Antibody swaps against an Icd-like protein

The binder covers a patch of strands and adjoining loops on the host cell division inhibitor Icd-like protein, a surface that mixes aromatic side chains with arginines. The sequence shown may be a single domain of the protein.

Target: MEWQHEVYRSVYVCGGVKIGAIYPPWHGTTQWRWRVWIASSTHPQNGRSESKEHAMRQVEGRFNAFLMTARLRPEGGVA

Starting antibody Fv: VH: EVQLVESGGGLVQPGGSLRLSCAASGFTFSSYYMSWVRQAPGKGPEWVANIWPDGSTTHYVDSVKGRFTISRDNAKNSLYLQMNSLRAEDTAVYYCARKGDDDDSMGYWGQGTLVTVSS VL: DIQMTQSPSSLSASVGDRVTVTCRASEFIDDFLNWYQQKPGKAPKVLIYAADKLQSGVPSRFSGSGSGTDFTLTISSLQPEDFATYYCQQHIGNLYTFGQGTKLEIK

Folding the sequences together gives this model.
């Protein structure tokens, strides 16, 4: 798992699959924006954070929660 | 079969208060974050506020902060908007909205309720 | 705040015409752009999400393109029921900003 840095965003990648991204603040603002490509009805798939590190934790944390759910499925959750 | 029905709109003087309600059905209301969106006559829509499923997290557009409060009652499948210190610029049709099934668009809207702020 | 500017503000077209509406964001919004159709007296209806993905049940004559700051909605062959106002909407950072709208009138 790694962060890949582009001009306008940084992308969190696992095995070649995009998991999420963070976006630096625009001129005159301080908040970082983030997204995840993980479906959820309970939480928006994007949001804002006060720092780069907090935005990265939002993405990583949601991915880790998804992995925890998958590992807790009976018989490893494989069909 | 998702249905959202707003109520509580009406005529109010500047400085007054109103409480809007939105009755939800056809989905598990307690599992979805919800929004209020308003549309002034002749203008485009403006997002007003949202609230997460457990009510713990709320966000507001800057123009309503400190005056409006979004809330929900999951036992009643209801969303609320308490509007205080109303101004003429708050005149609009107010909609409640839910995300689309597979996306974060505003995929489901109610019919709206009209709020008129006029002396 | 991110400003969304639509062009044109209004246009007239005939049934069968190809119609193009544009939307420009004041800041980079990646693909966080939705297109809505609104008819008088009704709430907006989603047509396109994520800049170019067609919402379920929306006719294939509607399409979206663009990323970053410049976006386009196209109706490939205008139908009588397409008479409406069209809005773009950005939602990066879970804050929503709509464009001012493009009113489409049928000649």
């Amino acid at each position: 798992m790694e962060w890949q840095h582009e001009v306008y965003r940084s992308v969190y990648v696992c095995g070649g699959v995009k998991i999420g991204a963070i976006y630096p603040p625009w001129h005159g603002t301080t908040q970082w924006r983030w997204r995840v490509w993980i479906a959820s009805s309970t939480h928006p798939q994007n949001g804002r954070s006060e720092s780069k590190e907090h935005a990265m934790r939002q993405v990583e944390g949601r991915f880790n929660a998804f992995l925890m759910t998958a590992r807790l499925r009976p018989e490893g959750g494989v069909a | 079969e998702v249905q959202l029905v707003e109520s509580g709109g009406g005529l109010v003087q500047p400085g007054g208060s109103l409480r809007l309600s939105c009755a939800a059905s056809g989905f598990t209301f307690s599992s979805y974050y919800m929004s209020w969106v308003r549309q002034a006559p002749g203008k485009g829509p403006e997002w007003v506020a949202n609230i997460w499923p457990d009510g713990s997290t709320t966000h507001y557009v800057d123009s309503v902060k400190g005056r409006f409060t979004i809330s929900r009652d999951n036992a009643k499948n209801s969303l609320y908007l308490q509007m205080n210190s109303l101004r003429a610029e708050d005149t609009a049709v107010y909609y409640c909205a839910r995300k689309g099934d597979d996306d974060d668009s505003m995929g489901y809207w109610g019919q709206g309720t009209l709020v008129t702020v006029s002396s | 705040d991110i400003q969304m500017t639509q062009s044109p503000s209004s246009l007239s077209a005939s049934v069968g015409d190809r119609v193009t509406v544009t939307c420009r964001a004041s800041e980079f919004i990646d693909d966080f752009l939705n297109w809505y159709q609104q008819k008088p007296g009704k709430a907006p209806k989603v047509l396109i999400y994520a800049a170019d993905k067609l919402q379920s049940g929306v006719p294939s004559r509607f399409s979206g393109s663009g990323s970053g700051t410049d976006f386009t909605l196209t109706i490939s062959s205008l139908q009588p029921e397409d008479f409406a106002t069209y809005y773009c909407q950005q939602h990066i950072g879970n804050l929503y900003t709509f464009g001012q709208g493009t009113k489409l009138e049928i000649k």

Numbering runs sequentially along each chain. Binder residues are marked HC (heavy chain) or LC (light chain), and unmarked residues belong to the target. Each trial makes swaps in the reference, the best design so far. All structures and outcomes here come from computation, and none has been checked by experiment.

1. What follows from HC D104S + LC F32Y? The pair is predicted to diminish binding sharply. In the starting design, HC D104 in CDR-H3 only grazes Q45 and N46, while LC F32 in CDR-L1 lies against Y23, R35 and N46. The variant has no reliable pose. An added hydroxyl may crowd that site, but the lost heavy-chain charge could also matter.

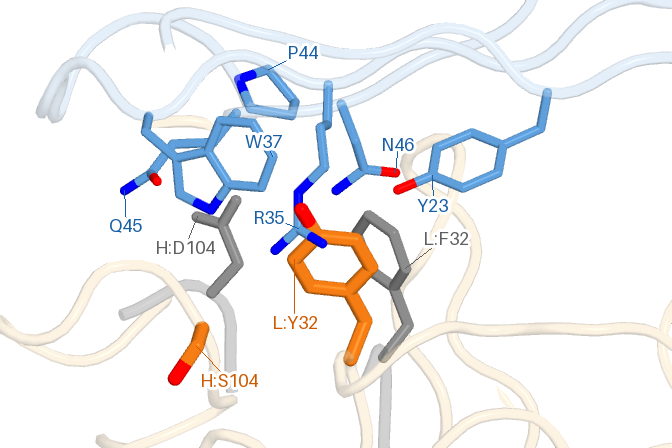
LC F32Y + HC D104S on the reference pose near Y23, R35, Q45 and N46, with old side chains gray, new ones orange and target residues blue. Dashes in these pictures mark polar contacts in a single prediction; a bond that most other predictions lack is treated as absent in the text.

2. How does LC E27Y + LC N94I fare? It is predicted to diminish binding greatly. LC Y27 rests on W26, as the glutamate does. In CDR-L3, however, LC N94 packs against N46 and hydrogen-bonds to it through its own backbone, whereas isoleucine merely brushes R48. LC I92 also loses R33. The branched side chain may unseat this loop.

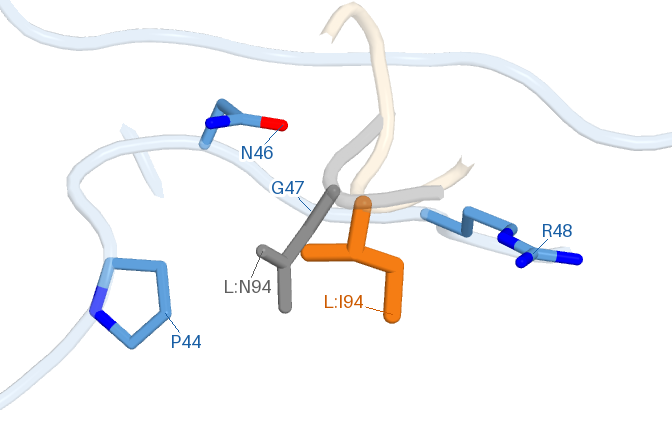
LC N94I beside P44, N46, G47 and R48.

3. What does HC Y32F + HC D101E + LC L95I do? Together these swaps are predicted to boost binding, and they enter the reference. HC Y32 in CDR-H1 touches S41, but phenylalanine has no lasting contact. Neither acid at HC 101 in CDR-H3 holds the target steadily, and LC I95 in CDR-L3 lies against R48 just as leucine does. The contacts do not explain the gain.

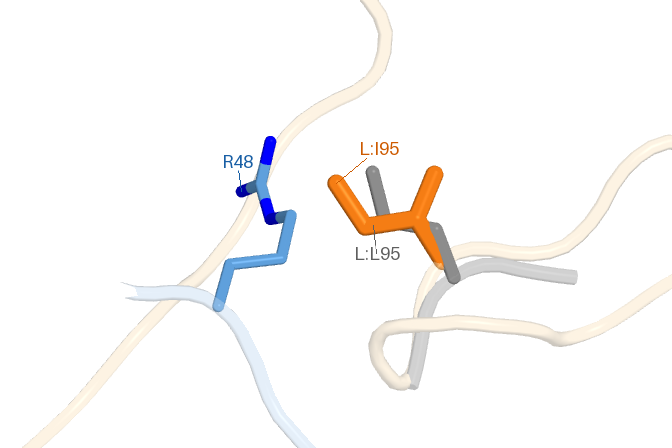
LC L95I beside R48.

4. What happens with HC F32H + HC H59E? The pair is predicted to boost binding and is carried forward. Unlike phenylalanine, histidine has ring nitrogens, and HC H32 hydrogen-bonds to the S41 backbone while resting on T42. In CDR-H2, HC E59 turns a faint touch on R48 into a salt bridge. HC Y33 also gains a backbone-to-backbone bond with T42, and HC K99 bonds to the S40 backbone and meets H43. Either swap, or both, could supply the benefit.

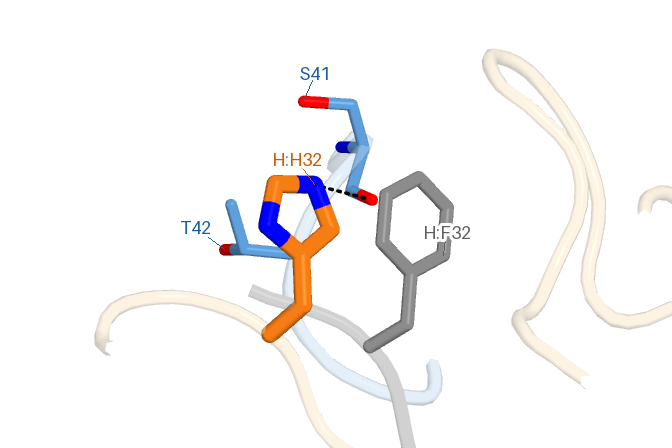
HC F32H with S41 and T42.

5. What is the effect of HC Y33R + LC E27I? The prediction is that it diminishes binding steeply. HC Y33 in CDR-H1 packs against P44 and shares a backbone bond with T42, while arginine only skims Q45. The pose moves, HC H32 loses S41 and T42, and HC P53 leaves H43. Since LC I27 still meets W26, the likelier cause is loss of the aromatic ring, a good partner for proline.

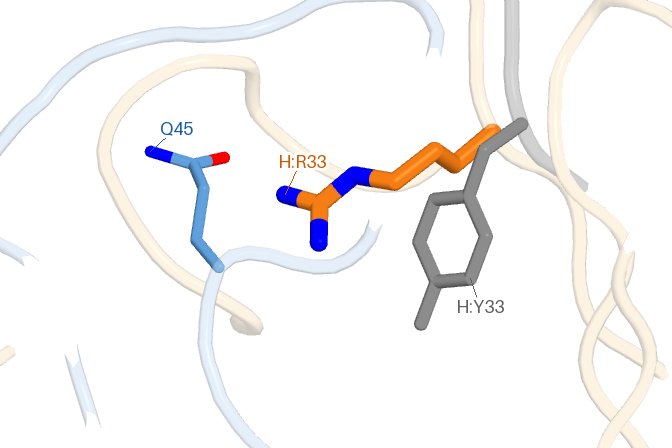
HC Y33R near Q45, with the reference laid onto the variant's pose.

6. Where does HC Y33Q + LC F28Y + LC D30L lead? It is predicted to diminish binding severely, and no dependable pose emerges. Glutamine removes the ring facing P44. In CDR-L1, LC F28 rests on Y8 and Y23, and LC D30 forms salt bridges with R9 and R35 plus a hydrogen bond to Y23. Leucine can supply neither kind of bond, though the three swaps cannot be separated.

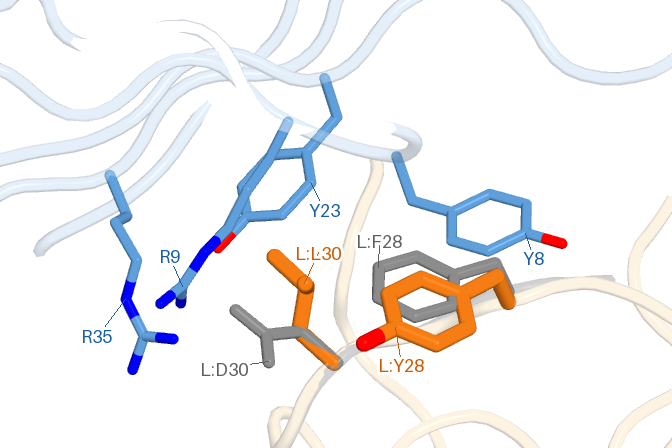
LC F28Y + LC D30L on the reference pose among Y8, R9, Y23 and R35.

7. What comes of LC E27W + LC N94K? This pair is predicted to diminish binding by a wide margin. Tryptophan keeps W26 and adds Y8, but lysine gives up the asparagine's hold on P44 and N46 and only brushes T29, Q31 and R48. The binder shifts, gaining a salt bridge from HC D104 to R33 while CDR-H1 loses its bonds to S41 and T42. A long, positive side chain probably suits this arginine-rich area poorly.

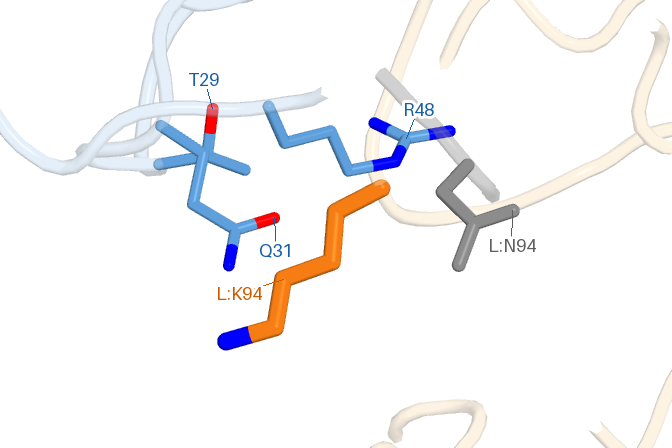
LC N94K near T29, Q31 and R48, with the reference laid onto the variant's pose.

8. What about LC F32E + LC G93Y? These swaps are predicted to diminish binding drastically, leaving the pose uncertain. Glutamate might pair with R35, but it removes the ring that covers Y23, R35 and N46. LC G93 in CDR-L3 bonds through its backbone to N46 and R48, a close approach that may leave no room for tyrosine.

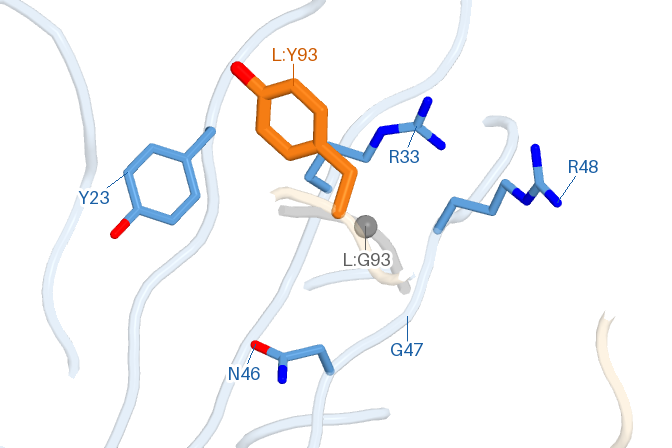
LC G93Y among Y23, R33, N46, G47 and R48.

9. How does binding respond to HC D104G + LC I95Y? The swaps are predicted to diminish it greatly. In the present reference, HC D104 touches P44 and hydrogen-bonds to N46 and the Q45 backbone. Glycine keeps no steady contact, and the CDR-H1 bonds to S41 and T42 vanish too. LC Y95 still lies against R48, so the missing aspartate is the more visible loss, although the larger ring may contribute.

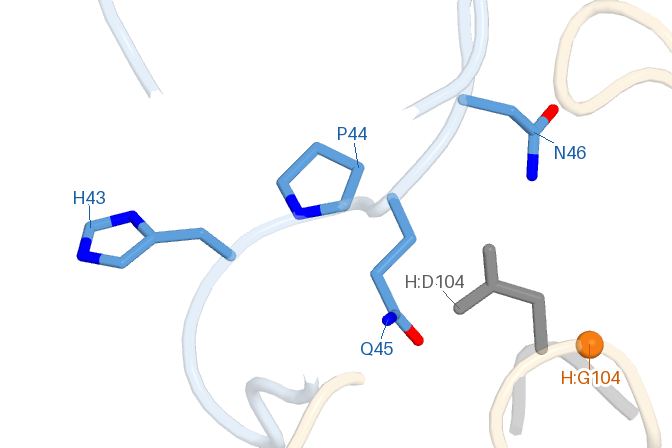
HC D104G beside H43, P44, Q45 and N46.

10. What does HC Y33F + LC H91N bring? It is predicted to boost binding, so both swaps join the reference. HC F33 keeps the P44 packing and the T42 backbone bond, which evidently need no hydroxyl. LC 91 in CDR-L3 only grazes N46, before and after. The gains lie elsewhere: HC S31 meets T42, the HC D103 backbone bonds to Q45, and HC D104 bonds to the N46 backbone. The loops may settle more closely, though neither swap can be credited alone.

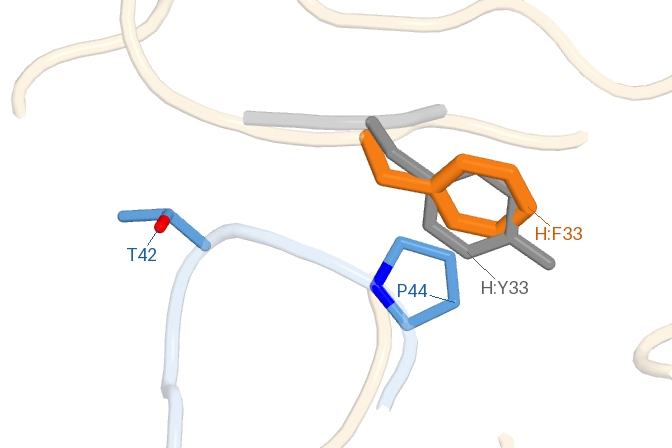
HC Y33F with T42 and P44.

11. What results from HC F33L + HC K99T + LC I92Q? The trio is predicted to diminish binding heavily, with no trustworthy pose. Leucine replaces the flat ring on P44. Threonine is probably too short to copy HC K99 in CDR-H3, which runs along H43 and P44 and bonds to the S40 backbone. Glutamine puts a polar group where LC I92 nestles against Y23, W26 and R33. Any of these could be costly.

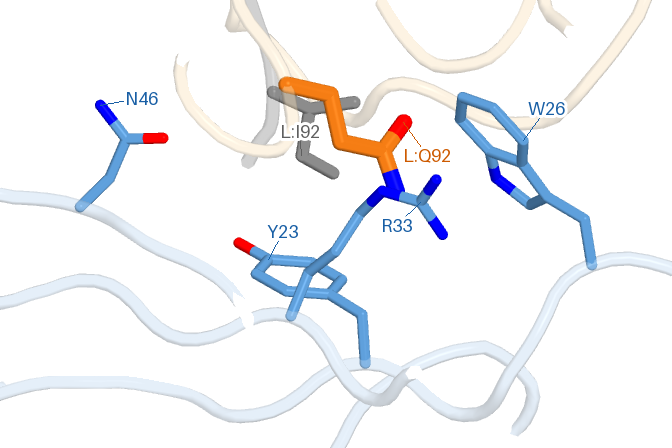
LC I92Q on the reference pose among Y23, W26, R33 and N46.

12. How does HC D104V + LC D31E turn out? It is predicted to diminish binding strongly. Valine loses the aspartate's hydrogen bonds to Q45 and N46 and only skims R35. In CDR-L1, LC E31 keeps the negative charge but loses the R35 salt bridge, just brushing W37. The pose moves, and despite new contacts with H27 and W37, CDR-H1 lets go of S41 and T42. Side-chain length may matter here as well as charge.

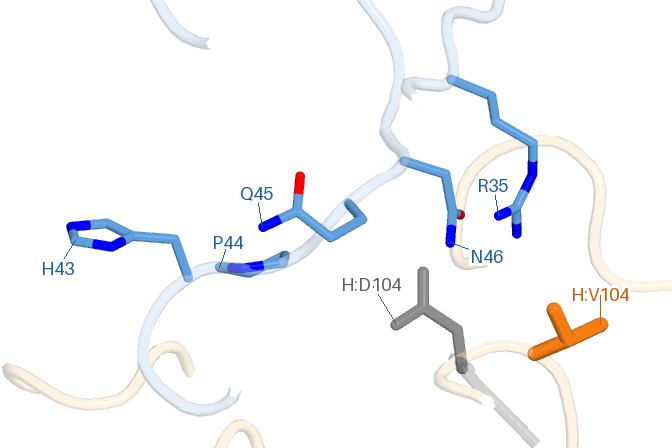
HC D104V near R35, P44, Q45 and N46.

13. What do HC F33Y + HC G100R + LC N94P do together? They are predicted to diminish binding sharply, and no pose is convincing. Tyrosine fits at HC 33 in earlier references, so suspicion falls more on the other two swaps. Arginine adds bulk where HC G100 in CDR-H3 just skirts S40 and S41. Proline lacks a backbone NH and restricts the loop, which may undo the bond from LC N94 to N46.

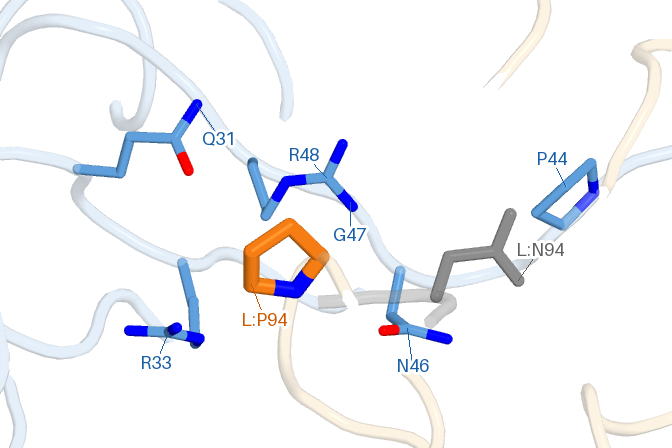
LC N94P on the reference pose near R33, P44, N46 and R48.

14. What is the outcome of HC F33Y + HC D102T + LC I95Y? The set is predicted to diminish binding. HC Y33 keeps P44 but lacks the T42 backbone bond, while HC H32 and HC P53 lose their contacts with S41, T42 and H43. HC 102 in CDR-H3 stays marginal near Q45, and LC Y95 still meets R48. CDR-H1 also loosens with LC I95Y in trial 9, so that ring may disturb the fit indirectly.

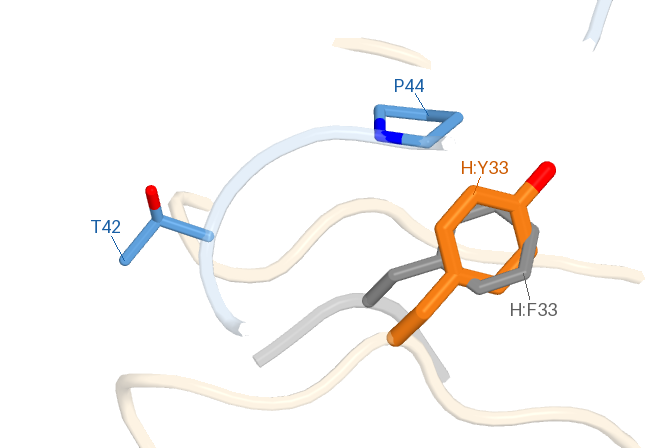
HC F33Y with T42 and P44.

15. What does HC K99N + LC E27I change? It is predicted to diminish binding severely, and the binder finds no reliable placement. Asparagine is shorter than lysine and uncharged, so it probably cannot both line H43 and P44 and reach the S40 backbone. LC E27I can keep W26, as trial 5 shows, but its lost charge remains a possible cause.

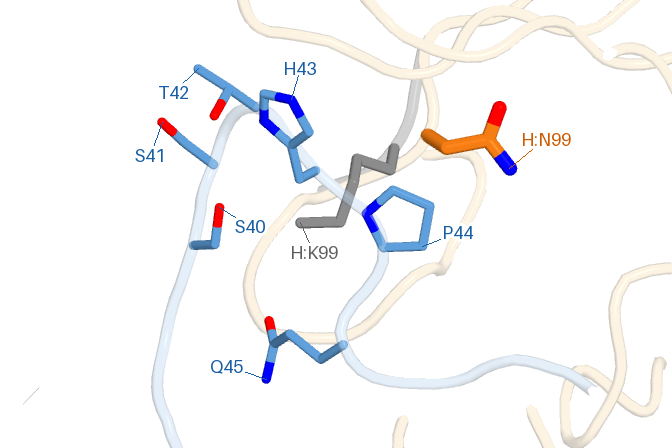
HC K99N on the reference pose beside the stretch from S40 to Q45.

16. How does HC D102G + LC D30E compare? The pair is predicted to diminish binding greatly. Where the aspartate only grazes A39 and Q45, HC G102 gains backbone bonds to S40 and Q45, yet HC H32 and HC E101 lose their bonds to S41. LC E30 keeps the R35 salt bridge and still touches Y23, but loses the R9 bridge and the Y23 hydrogen bond, and LC F28 leaves Y8. The shorter acid seems better placed to serve all three partners.

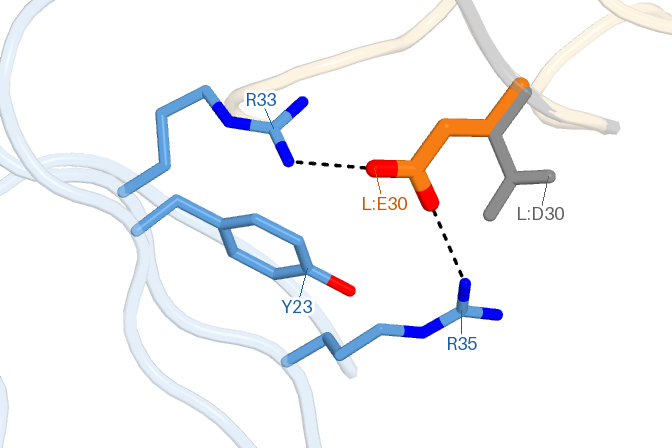
LC D30E near Y23, R33 and R35, with the reference laid onto the variant's pose.

The best design overall is the reference from trial 10, carrying HC Y32H + HC Y33F + HC H59E + HC D101E + LC H91N + LC L95I. It is predicted to bind far better than the starting design, and its interface is modelled with confidence.

Final design: VH: EVQLVESGGGLVQPGGSLRLSCAASGFTFSSHFMSWVRQAPGKGPEWVANIWPDGSTTEYVDSVKGRFTISRDNAKNSLYLQMNSLRAEDTAVYYCARKGEDDDSMGYWGQGTLVTVSS VL: DIQMTQSPSSLSASVGDRVTVTCRASEFIDDFLNWYQQKPGKAPKVLIYAADKLQSGVPSRFSGSGSGTDFTLTISSLQPEDFATYYCQQNIGNIYTFGQGTKLEIK

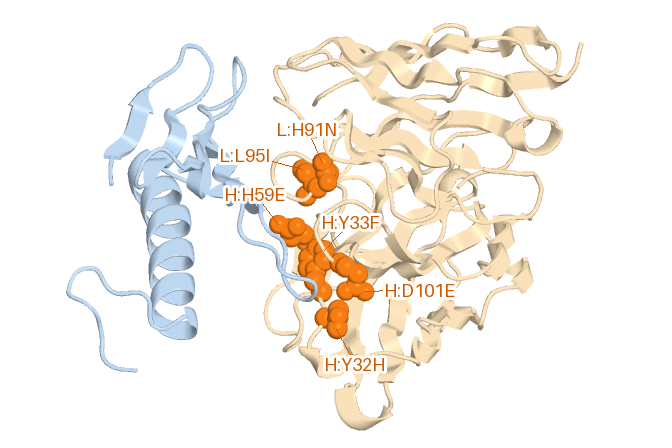
The whole final complex, with the target pale blue, the binder pale orange and side chains that differ from the start as orange spheres.

What does this target want from a binder? Because every trial combines swaps, the preference at any one position is an inference. Along the loop from S40 to Q45, the predictions favor partners for the target's backbone: histidine at HC 32, a long lysine at HC 99 and aspartate at HC 104. They also favor aromatic rings against P44, from HC F33 and HC W52.

Around the strands, they favor acids facing the arginines, with LC D30 at R9 and R35, LC D31 at R35 and HC E59 at R48. Hydrophobic LC F28, LC F32 and LC I92 cover Y23 and its neighbors, and LC I95 rests on R48. LC G93 and LC N94 hold the CDR-L3 backbone close to N46.

The predictions argue against removing the ring at HC 33, shortening HC K99, neutralizing HC D104, lengthening the CDR-L1 aspartates, or replacing LC F32, LC G93 or LC N94. They give no support to tyrosine at LC 95 or a hydrophobic residue at LC 27, and they disfavor new contacts that come at the expense of the hold on S41 and T42.